Replacements in a nanobody against a DUF3224 protein

The target, a DUF3224 domain-containing protein from Pseudomonadota (possibly one domain of it): MSDKKPLVATGEFLVTLSAPEAVLHEGAPTSGRHTLSKTYQGGLQGRASGEMLSAGQPQNGQASYVAIESFTGSLGGQTGGFSLAHFGEMDNGSEILKVNIVPGSGDGELTGIRGHLQIRRDAGKHFYTLTYWII

The starting binder, a nanobody: QVQLVESGGGLVQPRGSLRLSCAASGFNLKYFTMSWYRQAPGKEREMVSTIRNLSGATNYSDSVKGRFTISRDNAKNTVYLHMNSLKPEDTAVYYCNAHLGYLDPWGQGTQVTVSS

The predicted pose of the binder on its target:
Amino acid sequence: MSDKKPLVATGEFLVTLSAPEAVLHEGAPTSGRHTLSKTYQGGLQGRASGEMLSAGQPQNGQASYVAIESFTGSLGGQTGGFSLAHFGEMDNGSEILKVNIVPGSGDGELTGIRGHLQIRRDAGKHFYTLTYWII
Amino acid sequence: QVQLVESGGGLVQPRGSLRLSCAASGFNLKYFTMSWYRQAPGKEREMVSTIRNLSGATNYSDSVKGRFTISRDNAKNTVYLHMNSLKPEDTAVYYCNAHLGYLDPWGQGTQVTVSS
């Protein structure tokens, strides 16, 4: 059996993001700190929690944010966990979002997992496509 | 702190009119694309209309084009949906949505019922 092609899991998630806690930087712009939690359904079945840092003027569509979330549950029948690292940016309608599996974060049956996640928003729902492989 | 609150729904006769409102707090809506969606019982939620960030360019689904108008009032931080020539098929819960990047706030919805 060849494992050169990545596996794909799809589904949706619910997410809650806390109100920002302001982080003061003497003489410099203020940043925000948030907690996040998610419930994944579909190819991923489980929960995640994490933290996000933001900067800029997110209420005005000009910001960057980074986050680490840690998932526990199942993926394609395999039980374990892993972390995702997020980098997002918005600037007057331009958006980028990169979400990668943190190398070395896999545990249980997901030990060695690598990959990335794409998010699509539609009708107020968050859909994901996880492209992954296990080394 | 980010919140959307829809209002203005109700019972209306066919060919009647309603204006829905979506009041935003915690962000300045002019910087984000704002959308109206609707969901009829037993159906999937569908896009009704969008208004683009900054430019204000609008888009409509084929089922409402020519009958519904989306607009916004930046001073009141509010998006409107003017619905004219209403049909029984327009009966649904109407939801407001904003695209804030990772955040995607969602209102509680307002019921529109078009009776015969």
């Amino acid at each position: 059996m060849s494992d050169k092609k990545p596996l794909v899991a799809t589904g949706e998630f619910l997410v809650t993001l806390s109100a920002p806690e302001a982080v003061l930087h003497e003489g410099a712009p203020t940043s925000g700190r948030h907690t996040l939690s998610k419930t994944y359904q579909g190819g991923l079945q489980g929960r995640a929690s994490g933290e996000m840092l933001s900067a800029g003027q997110p209420q005005n569509g000009q910001a960057s944010y980074v986050a680490i979330e840690s998932f526990t549950g199942s993926l394609g029948g395999q039980t374990g966990g892993f972390s995702l690292a997020h980098f997002g940016e918005m600037d007057n309608g331009s958006e980028i979002l990169k979400v990668n599996i943190v190398p070395g974060s896999g545990d249980g049956e997901l030990t060695g997992i690598r990959g990335h996640l794409q998010i699509r928003r539609d009708a107020g729902k968050h859909f994901y496509t996880l492209t992954y492989w296990i080394i | 702190q980010v919140q959307l609150v829809e209002s203005g729904g109700g019972l209306v006769q066919p060919r009647g009119s309603l204006r829905l409102s979506c009041a935003a707090s915690g962000f300045n809506l002019k910087y984000f694309t704002m959308s109206w969606y609707r969901q009829a019982p037993g159906k999937e939620r569908e896009m009704v209309s969008t208004i683009r960030n900054l430019s204000g360019a609008t888009n409509y689904s084929d089922s409402v084009k020519g009958r519904f108008t989306i607009s916004r009032d930046n001073a009141k931080n509010t998006v409107y949906l003017h619905m004219n020539s209403l049909k029984p098929e327009d009966t649904a819960v109407y939801y407001c949505n904003a695209h804030l990047g990772y955040l995607d706030p969602w209102g509680q919805g307002t019921q529109v019922t078009v009776s015969s």

The site on the target combines strand residues (Leu17, His34, Met52, Ser54, Gln62, Tyr65, Met90, Asp91, Ser94, Glu95, Arg121, His126) with loop residues (Pro58 to Gly61, Asn92, Gly93, Ala123, Gly124). Numbering runs sequentially along each chain and follows no antibody scheme. All structures and binding outcomes here come from computation, and only experiments could confirm them.

Every replacement is in the nanobody, and each mutant is built on and compared with the best design so far. Initially that is the starting design, which has no reliable placement on the target and hence no contacts we can assign.

What happens when p.Gly26Pro stiffens the first binding loop, CDR1, while p.Tyr102Leu removes an aromatic ring from the third, CDR3?

Prediction: The mutant binds worse, and its placement remains uncertain. Proline restricts the backbone and leucine offers less surface than tyrosine, but we cannot tell which matters. The starting design stays.

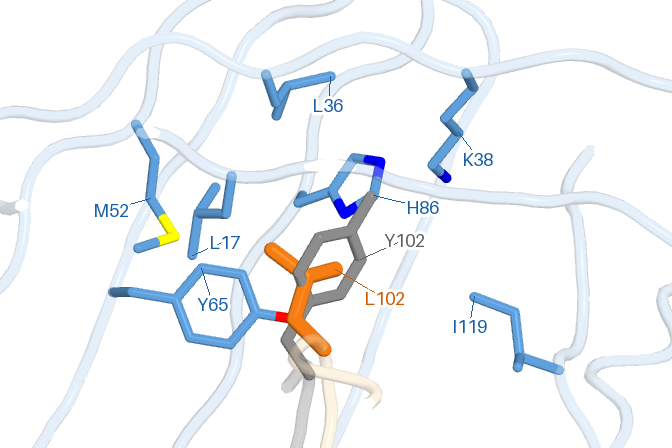
Position 102 in p.Tyr102Leu, with the old side chain gray, the new one orange, and target residues including Leu17, Met52 and Tyr65 blue. Throughout, dashed lines are the polar contacts of just the one model drawn; some don't hold up in repeat predictions, and the text doesn't count them.

Suppose CDR1 receives p.Phe27Ile and p.Asn28Ile, turning an aromatic residue and a polar one into branched hydrocarbons. How does the pair fare?

Prediction: Together they are harmful and are dropped. The model settles on no binding arrangement, so there are no contacts to explain the decline.

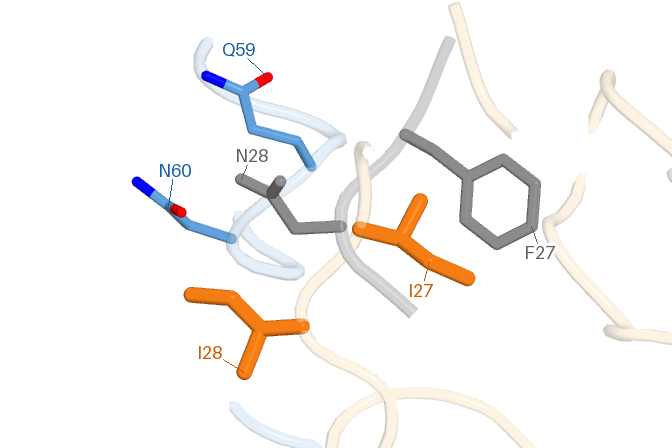
The replacements p.Phe27Ile and p.Asn28Ile, with target Gln59 and Asn60.

In CDR3, p.Asp104Leu exchanges a negative charge for a hydrophobic side chain of similar size. Does it matter?

Prediction: Binding worsens, and aspartate is retained. The complex is still poorly defined. One possibility is that this position prefers a polar group that can face water.

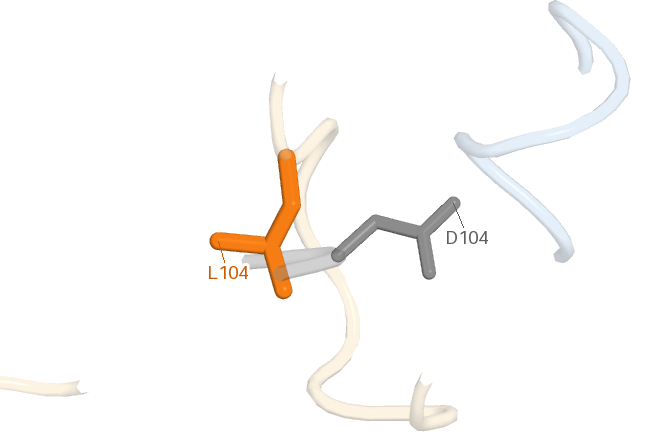
The replacement p.Asp104Leu, with the old binder laid onto the new pose and no target residue close enough to draw.

What about p.Asn28Leu alone, which roughly preserves the shape of this CDR1 residue but removes its amide?

Prediction: This mutant also binds worse and is set aside, again without a dependable pose. Both hydrophobic residues tried here appear in poorer designs, hinting that the polar amide is useful, although only leucine is tested by itself.

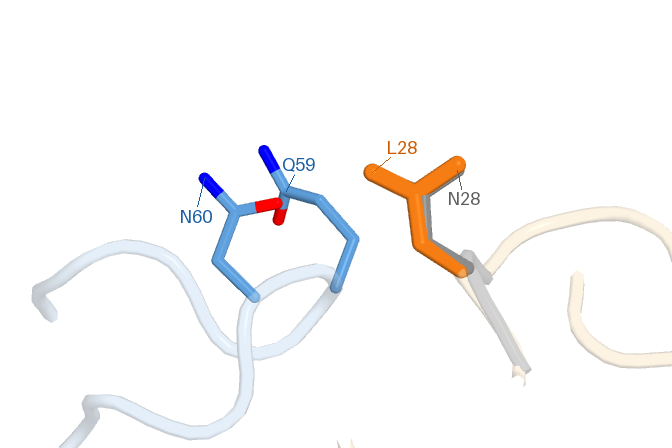
The replacement p.Asn28Leu, with target Gln59 and Asn60.

Further along CDR1, p.Tyr31Phe keeps the ring and deletes its hydroxyl. What is the effect?

Prediction: The replacement is harmless but brings no gain, so Tyr31 stays. The nanobody still lacks a clear position, which leaves open what the hydroxyl could do in a defined interface.

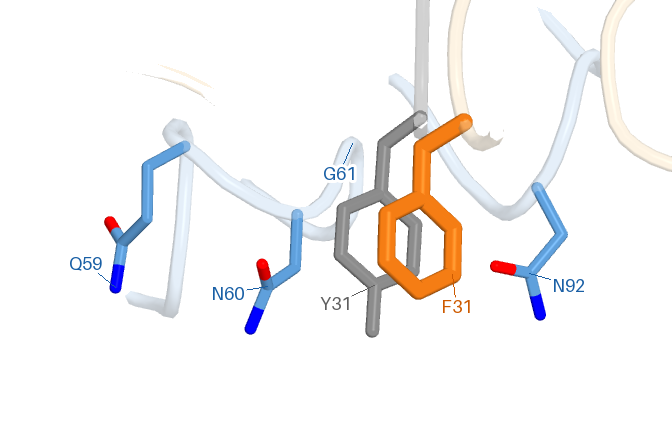
The replacement p.Tyr31Phe, with target Gln59, Asn60, Gly61 and Asn92.

In the second binding loop, CDR2, p.Asn53Ala removes an amide and p.Leu54Val shortens a hydrophobic side chain. How does the trimmed loop compare?

Prediction: Binding is about the same, and the pair is not adopted. With neither version reliably placed, we learn little about what these side chains can contribute.

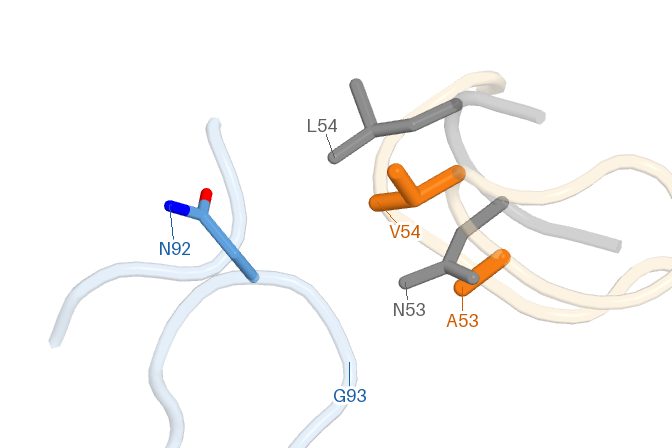
The replacements p.Asn53Ala and p.Leu54Val, with target Asn92 and Gly93.

Now take p.Tyr102Phe with p.Asp104Ser. What follows when CDR3 gives up a ring hydroxyl and a negative charge?

Prediction: The combination is harmful, modest as the changes look. No trustworthy pose emerges, and the effect cannot be divided between the two positions. Both original residues remain.

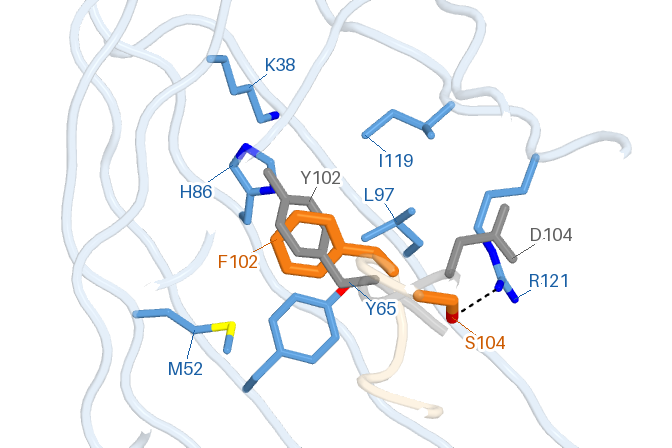
The replacements p.Tyr102Phe and p.Asp104Ser, with target residues including Met52, Tyr65, His86 and Arg121.

How does the nanobody respond to p.Asn53Leu, which makes a CDR2 residue nonpolar, combined with p.Leu103Phe, which enlarges a CDR3 residue?

Prediction: It binds worse, so neither is carried forward. The lost amide or the added bulk could be responsible, but the unresolved complex offers no way to choose.

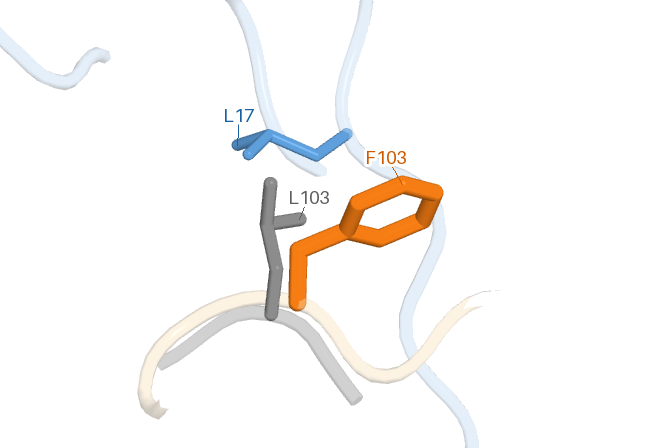
The replacement p.Leu103Phe, with target Leu17.

With p.Tyr102Ser, CDR3 keeps a hydroxyl but loses the ring that carries it. Where does that leave binding?

Prediction: Binding is worse, and tyrosine stays. The pose is still in doubt, but this single replacement suggests that a small polar residue cannot stand in for the large side chain at 102.

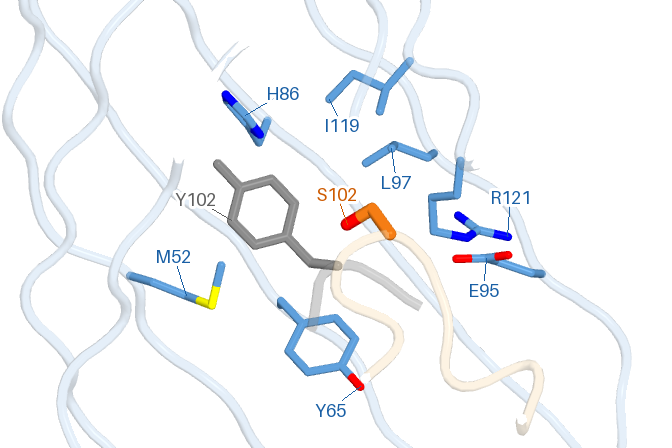
The replacement p.Tyr102Ser, with target residues including Met52, Tyr65, Glu95 and Arg121.

Back in CDR1, what does p.Tyr31Asp do by putting a short acid in place of an aromatic residue?

Prediction: It is harmful and is discarded. No contacts can be trusted, but since phenylalanine is tolerated here, the likely cause is the missing ring or the new charge.

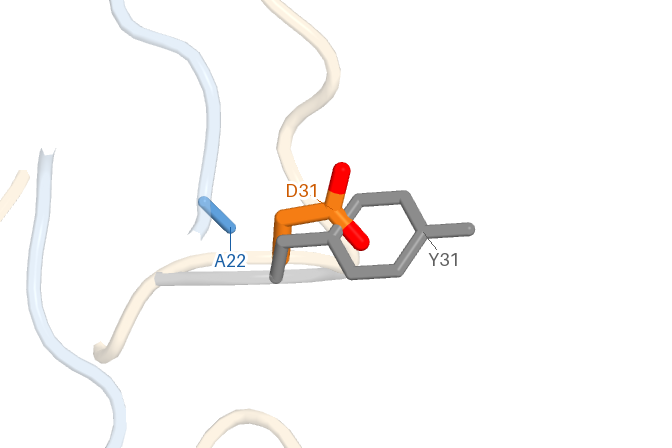
The replacement p.Tyr31Asp, with the old binder laid onto the new pose and target Ala22 drawn.

The pair p.Tyr102Glu and p.Asp104Ser effectively moves a negative charge two places along CDR3. What comes of that?

Prediction: The mutant binds worse, has no settled placement and is dropped. This fits a need for hydrophobic bulk at 102, although the accompanying serine prevents a firm conclusion.

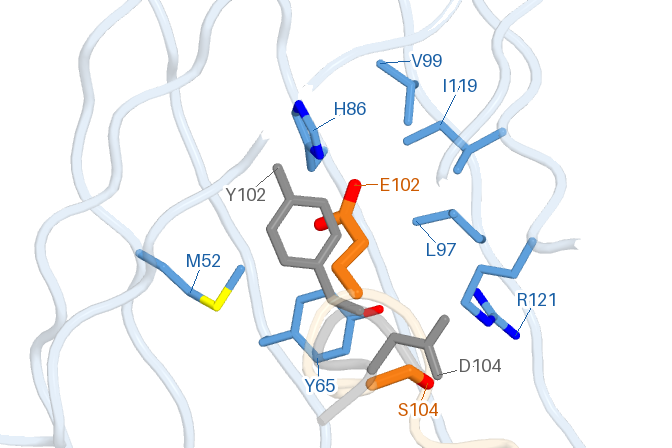
The replacements p.Tyr102Glu and p.Asp104Ser, with target residues including Met52, Tyr65, Leu97 and Arg121.

What if both CDR3 positions carry rings, through p.Tyr102His and p.Asp104Tyr?

Prediction: This pair is harmful too, and the starting design stands. Histidine is smaller and more polar than tyrosine, while position 104 gains bulk and loses charge. The uncertain pose cannot distinguish these effects.

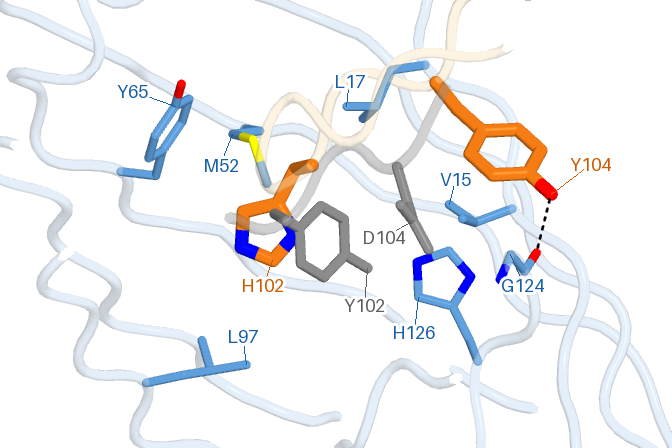
The replacements p.Tyr102His and p.Asp104Tyr, with target residues including Leu17, Met52, Tyr65 and His126.

At the base of CDR3, p.Asn97Arg swaps a short neutral side chain for a long positive one. What should we expect?

Prediction: Worse binding results, so Asn97 is kept. Arginine may be awkward to accommodate here, but without a credible complex that remains a guess.

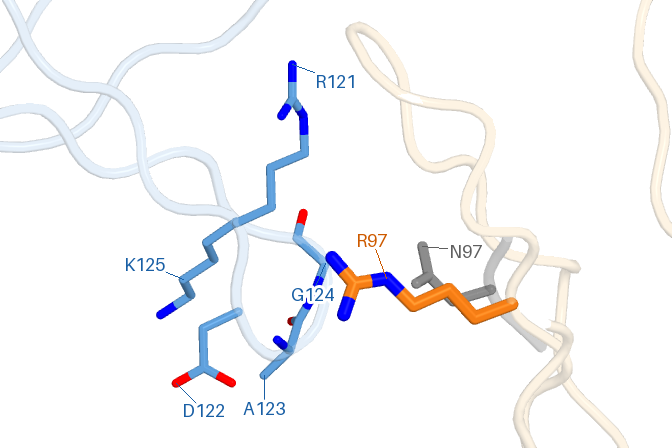
The replacement p.Asn97Arg, with the target stretch from Arg121 to Lys125.

Consider p.Asn97Ser with p.Tyr102Met, a small polar residue and a flexible hydrophobic one in CDR3. How do they compare with the originals?

Prediction: Binding is essentially unchanged, the placement is still unclear, and the pair is not taken up. Methionine may partly substitute for tyrosine, or the two replacements may offset each other.

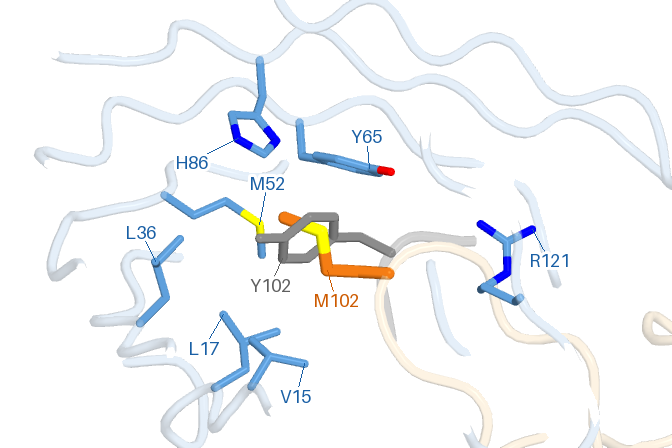
The replacement p.Tyr102Met, with target residues including Leu17, Met52, Tyr65 and Arg121.

Next, p.Phe27Ser shrinks a CDR1 aromatic residue, and p.His99Glu adds an acid to CDR3. Neither old residue has an assignable partner. What happens?

Prediction: The mutant binds far better and becomes the best design so far. A defined pose now appears, with nanobody Ser27 resting against target Gln59 and nanobody Glu99 against target Arg121.

Glutamate beside a positive arginine is plausibly favorable, although the model shows only close contact and no salt bridge. Serine may fit against the target's polar loop more easily than phenylalanine. Because the replacements arrive together, neither can take the credit alone.

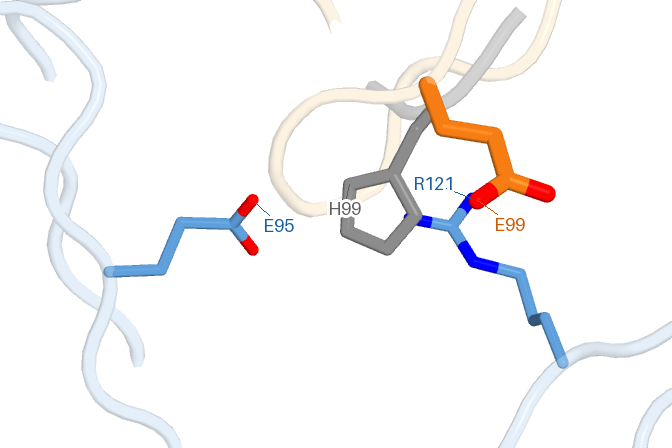
The replacement p.His99Glu, with target Glu95 and Arg121.

In this design, CDR3 residue Leu100 lies against target Gly61, Met90, Gly93 and Glu95. What does p.Leu100Tyr, which brings a ring and a hydroxyl, do there?

Prediction: It is helpful, and this mutant takes over as the best design so far. Tyr100 keeps the packing with target Gly61, Met90 and Gly93, loses that with Glu95, and finds hydrogen bonds to the backbone of Gly61, Asp91, Asn92 and Gly93, probably not all at once. Glycines leave the backbone accessible, so the gain likely comes from a residue that can both lie flat on it and bond to it.

The surroundings adjust as well. Nanobody Ser27 and Tyr31 gain hydrogen bonds to the backbone of target Gln59 and Asn60, respectively, and nanobody Leu103 now meets target Met90. Meanwhile, target Gln59 loses its backbone-to-backbone bond with nanobody Asn28 and its contact with nanobody Phe32.

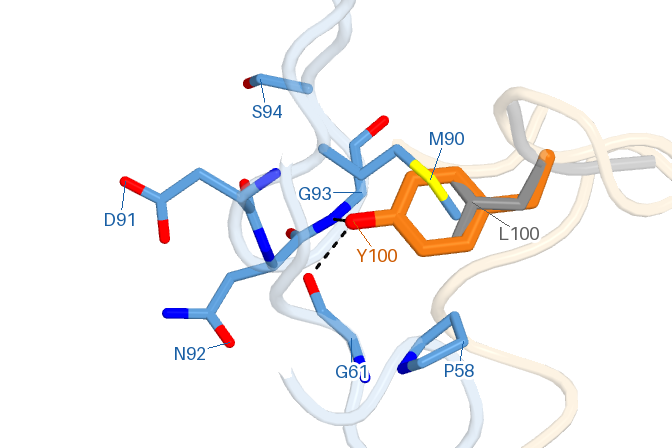
The replacement p.Leu100Tyr, with target Pro58, Gly61 and Met90 through Ser94.

In CDR2, Asn53 hydrogen-bonds to the backbone of target Gly93, and Leu54 leans on the same glycine. What is the result of p.Asn53Asp with p.Leu54Tyr?

Prediction: The mutant binds far worse and is dropped. Asp53 loses the hydrogen bond and only grazes Gly93. Tyr54 contacts target Asn92 and Gly93 and bonds to the backbone of Asn92, yet the design still suffers.

Asparagine can donate a hydrogen bond, whereas charged aspartate cannot and may be repelled by backbone oxygens. That is a plausible cause, but the bulkier tyrosine could also contribute. The earlier tolerance of alanine at 53 comes from a design with no defined pose, which may have had no such bond to lose.

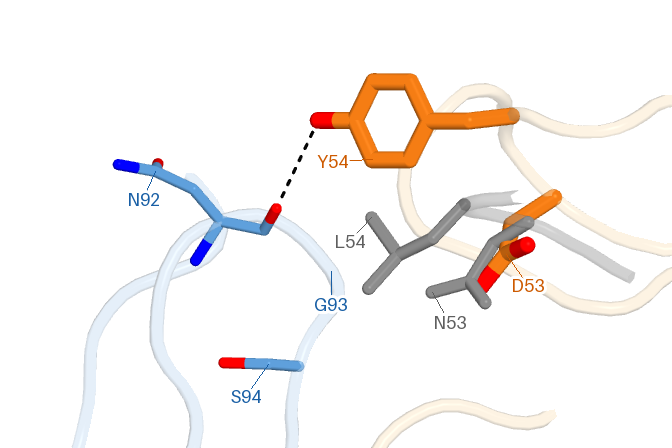
The replacements p.Asn53Asp and p.Leu54Tyr, with target Asn92, Gly93 and Ser94.

CDR3 residue Asp104 makes only glancing contact with target His126. What does p.Asp104Asn change by removing the charge while preserving the shape?

Prediction: The replacement is harmless, with no real gain, and Asp104 stays. Asn104 has no lasting contact with the target. The charge appears dispensable, and the earlier decline with leucine suggests that polarity may matter more.

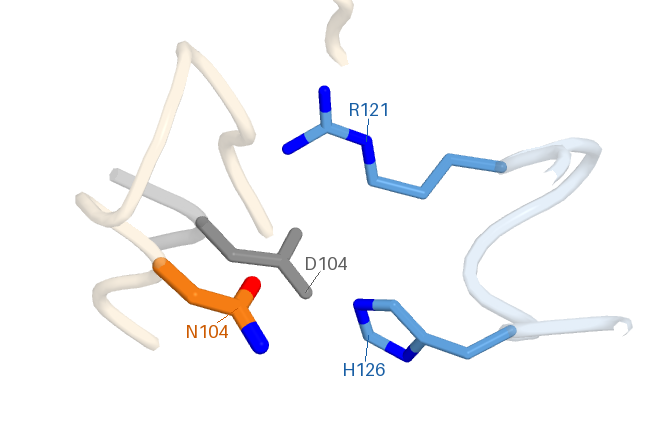
The replacement p.Asp104Asn, with target Arg121 and His126.

The overall best design carries p.Phe27Ser, p.His99Glu and p.Leu100Tyr. It is predicted to bind far better than the start, with moderate confidence in the modelled interface.

Its sequence: QVQLVESGGGLVQPRGSLRLSCAASGSNLKYFTMSWYRQAPGKEREMVSTIRNLSGATNYSDSVKGRFTISRDNAKNTVYLHMNSLKPEDTAVYYCNAEYGYLDPWGQGTQVTVSS

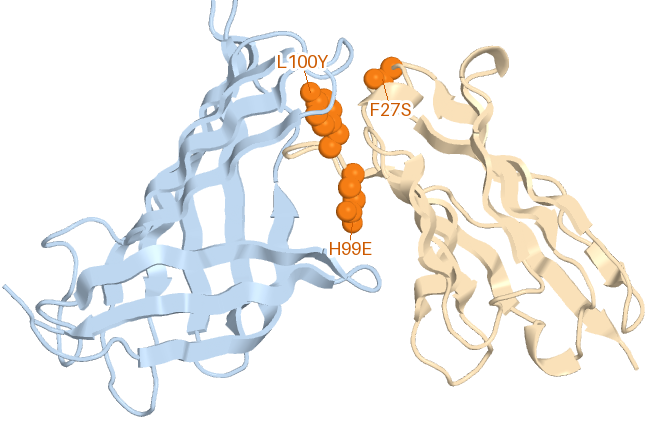
The whole final complex, with the target pale blue, the nanobody pale orange, and side chains that differ from the start as orange spheres.

So what does this target want? The predictions favor side chains that hydrogen-bond to the backbone of its loops. Nanobody Tyr100, the one improvement traced to a single replacement, reaches target Gly61 and Asp91 to Gly93. A small polar Ser27 serves target Gln59, and aromatic Tyr31 bonds to Asn60 while covering Gly61, Asn92 and Gly93. Neutral Asn53 and hydrophobic Leu54 meet target Gly93. Framework residue Tyr37, never varied, lies against target Ala123 and Gly124 and bonds to their backbone.

The modelled interface also calls for hydrophobic bulk in CDR3. Nanobody Tyr102 spreads across target Leu17, Met52, Ser54, Pro58, Tyr65 and Met90, while Leu103 sits against Pro58 and Met90. Nearby, acidic Glu99 faces target Arg121, and the backbone of Gly101 bonds to target Glu95 and Arg121.

The predictions argue most strongly against combining aspartate at nanobody position 53 with tyrosine at 54. More tentatively, since those mutants lack reliable poses, they disfavor serine at 102, aspartate at 31, arginine at 97, and leucine at 28 or 104.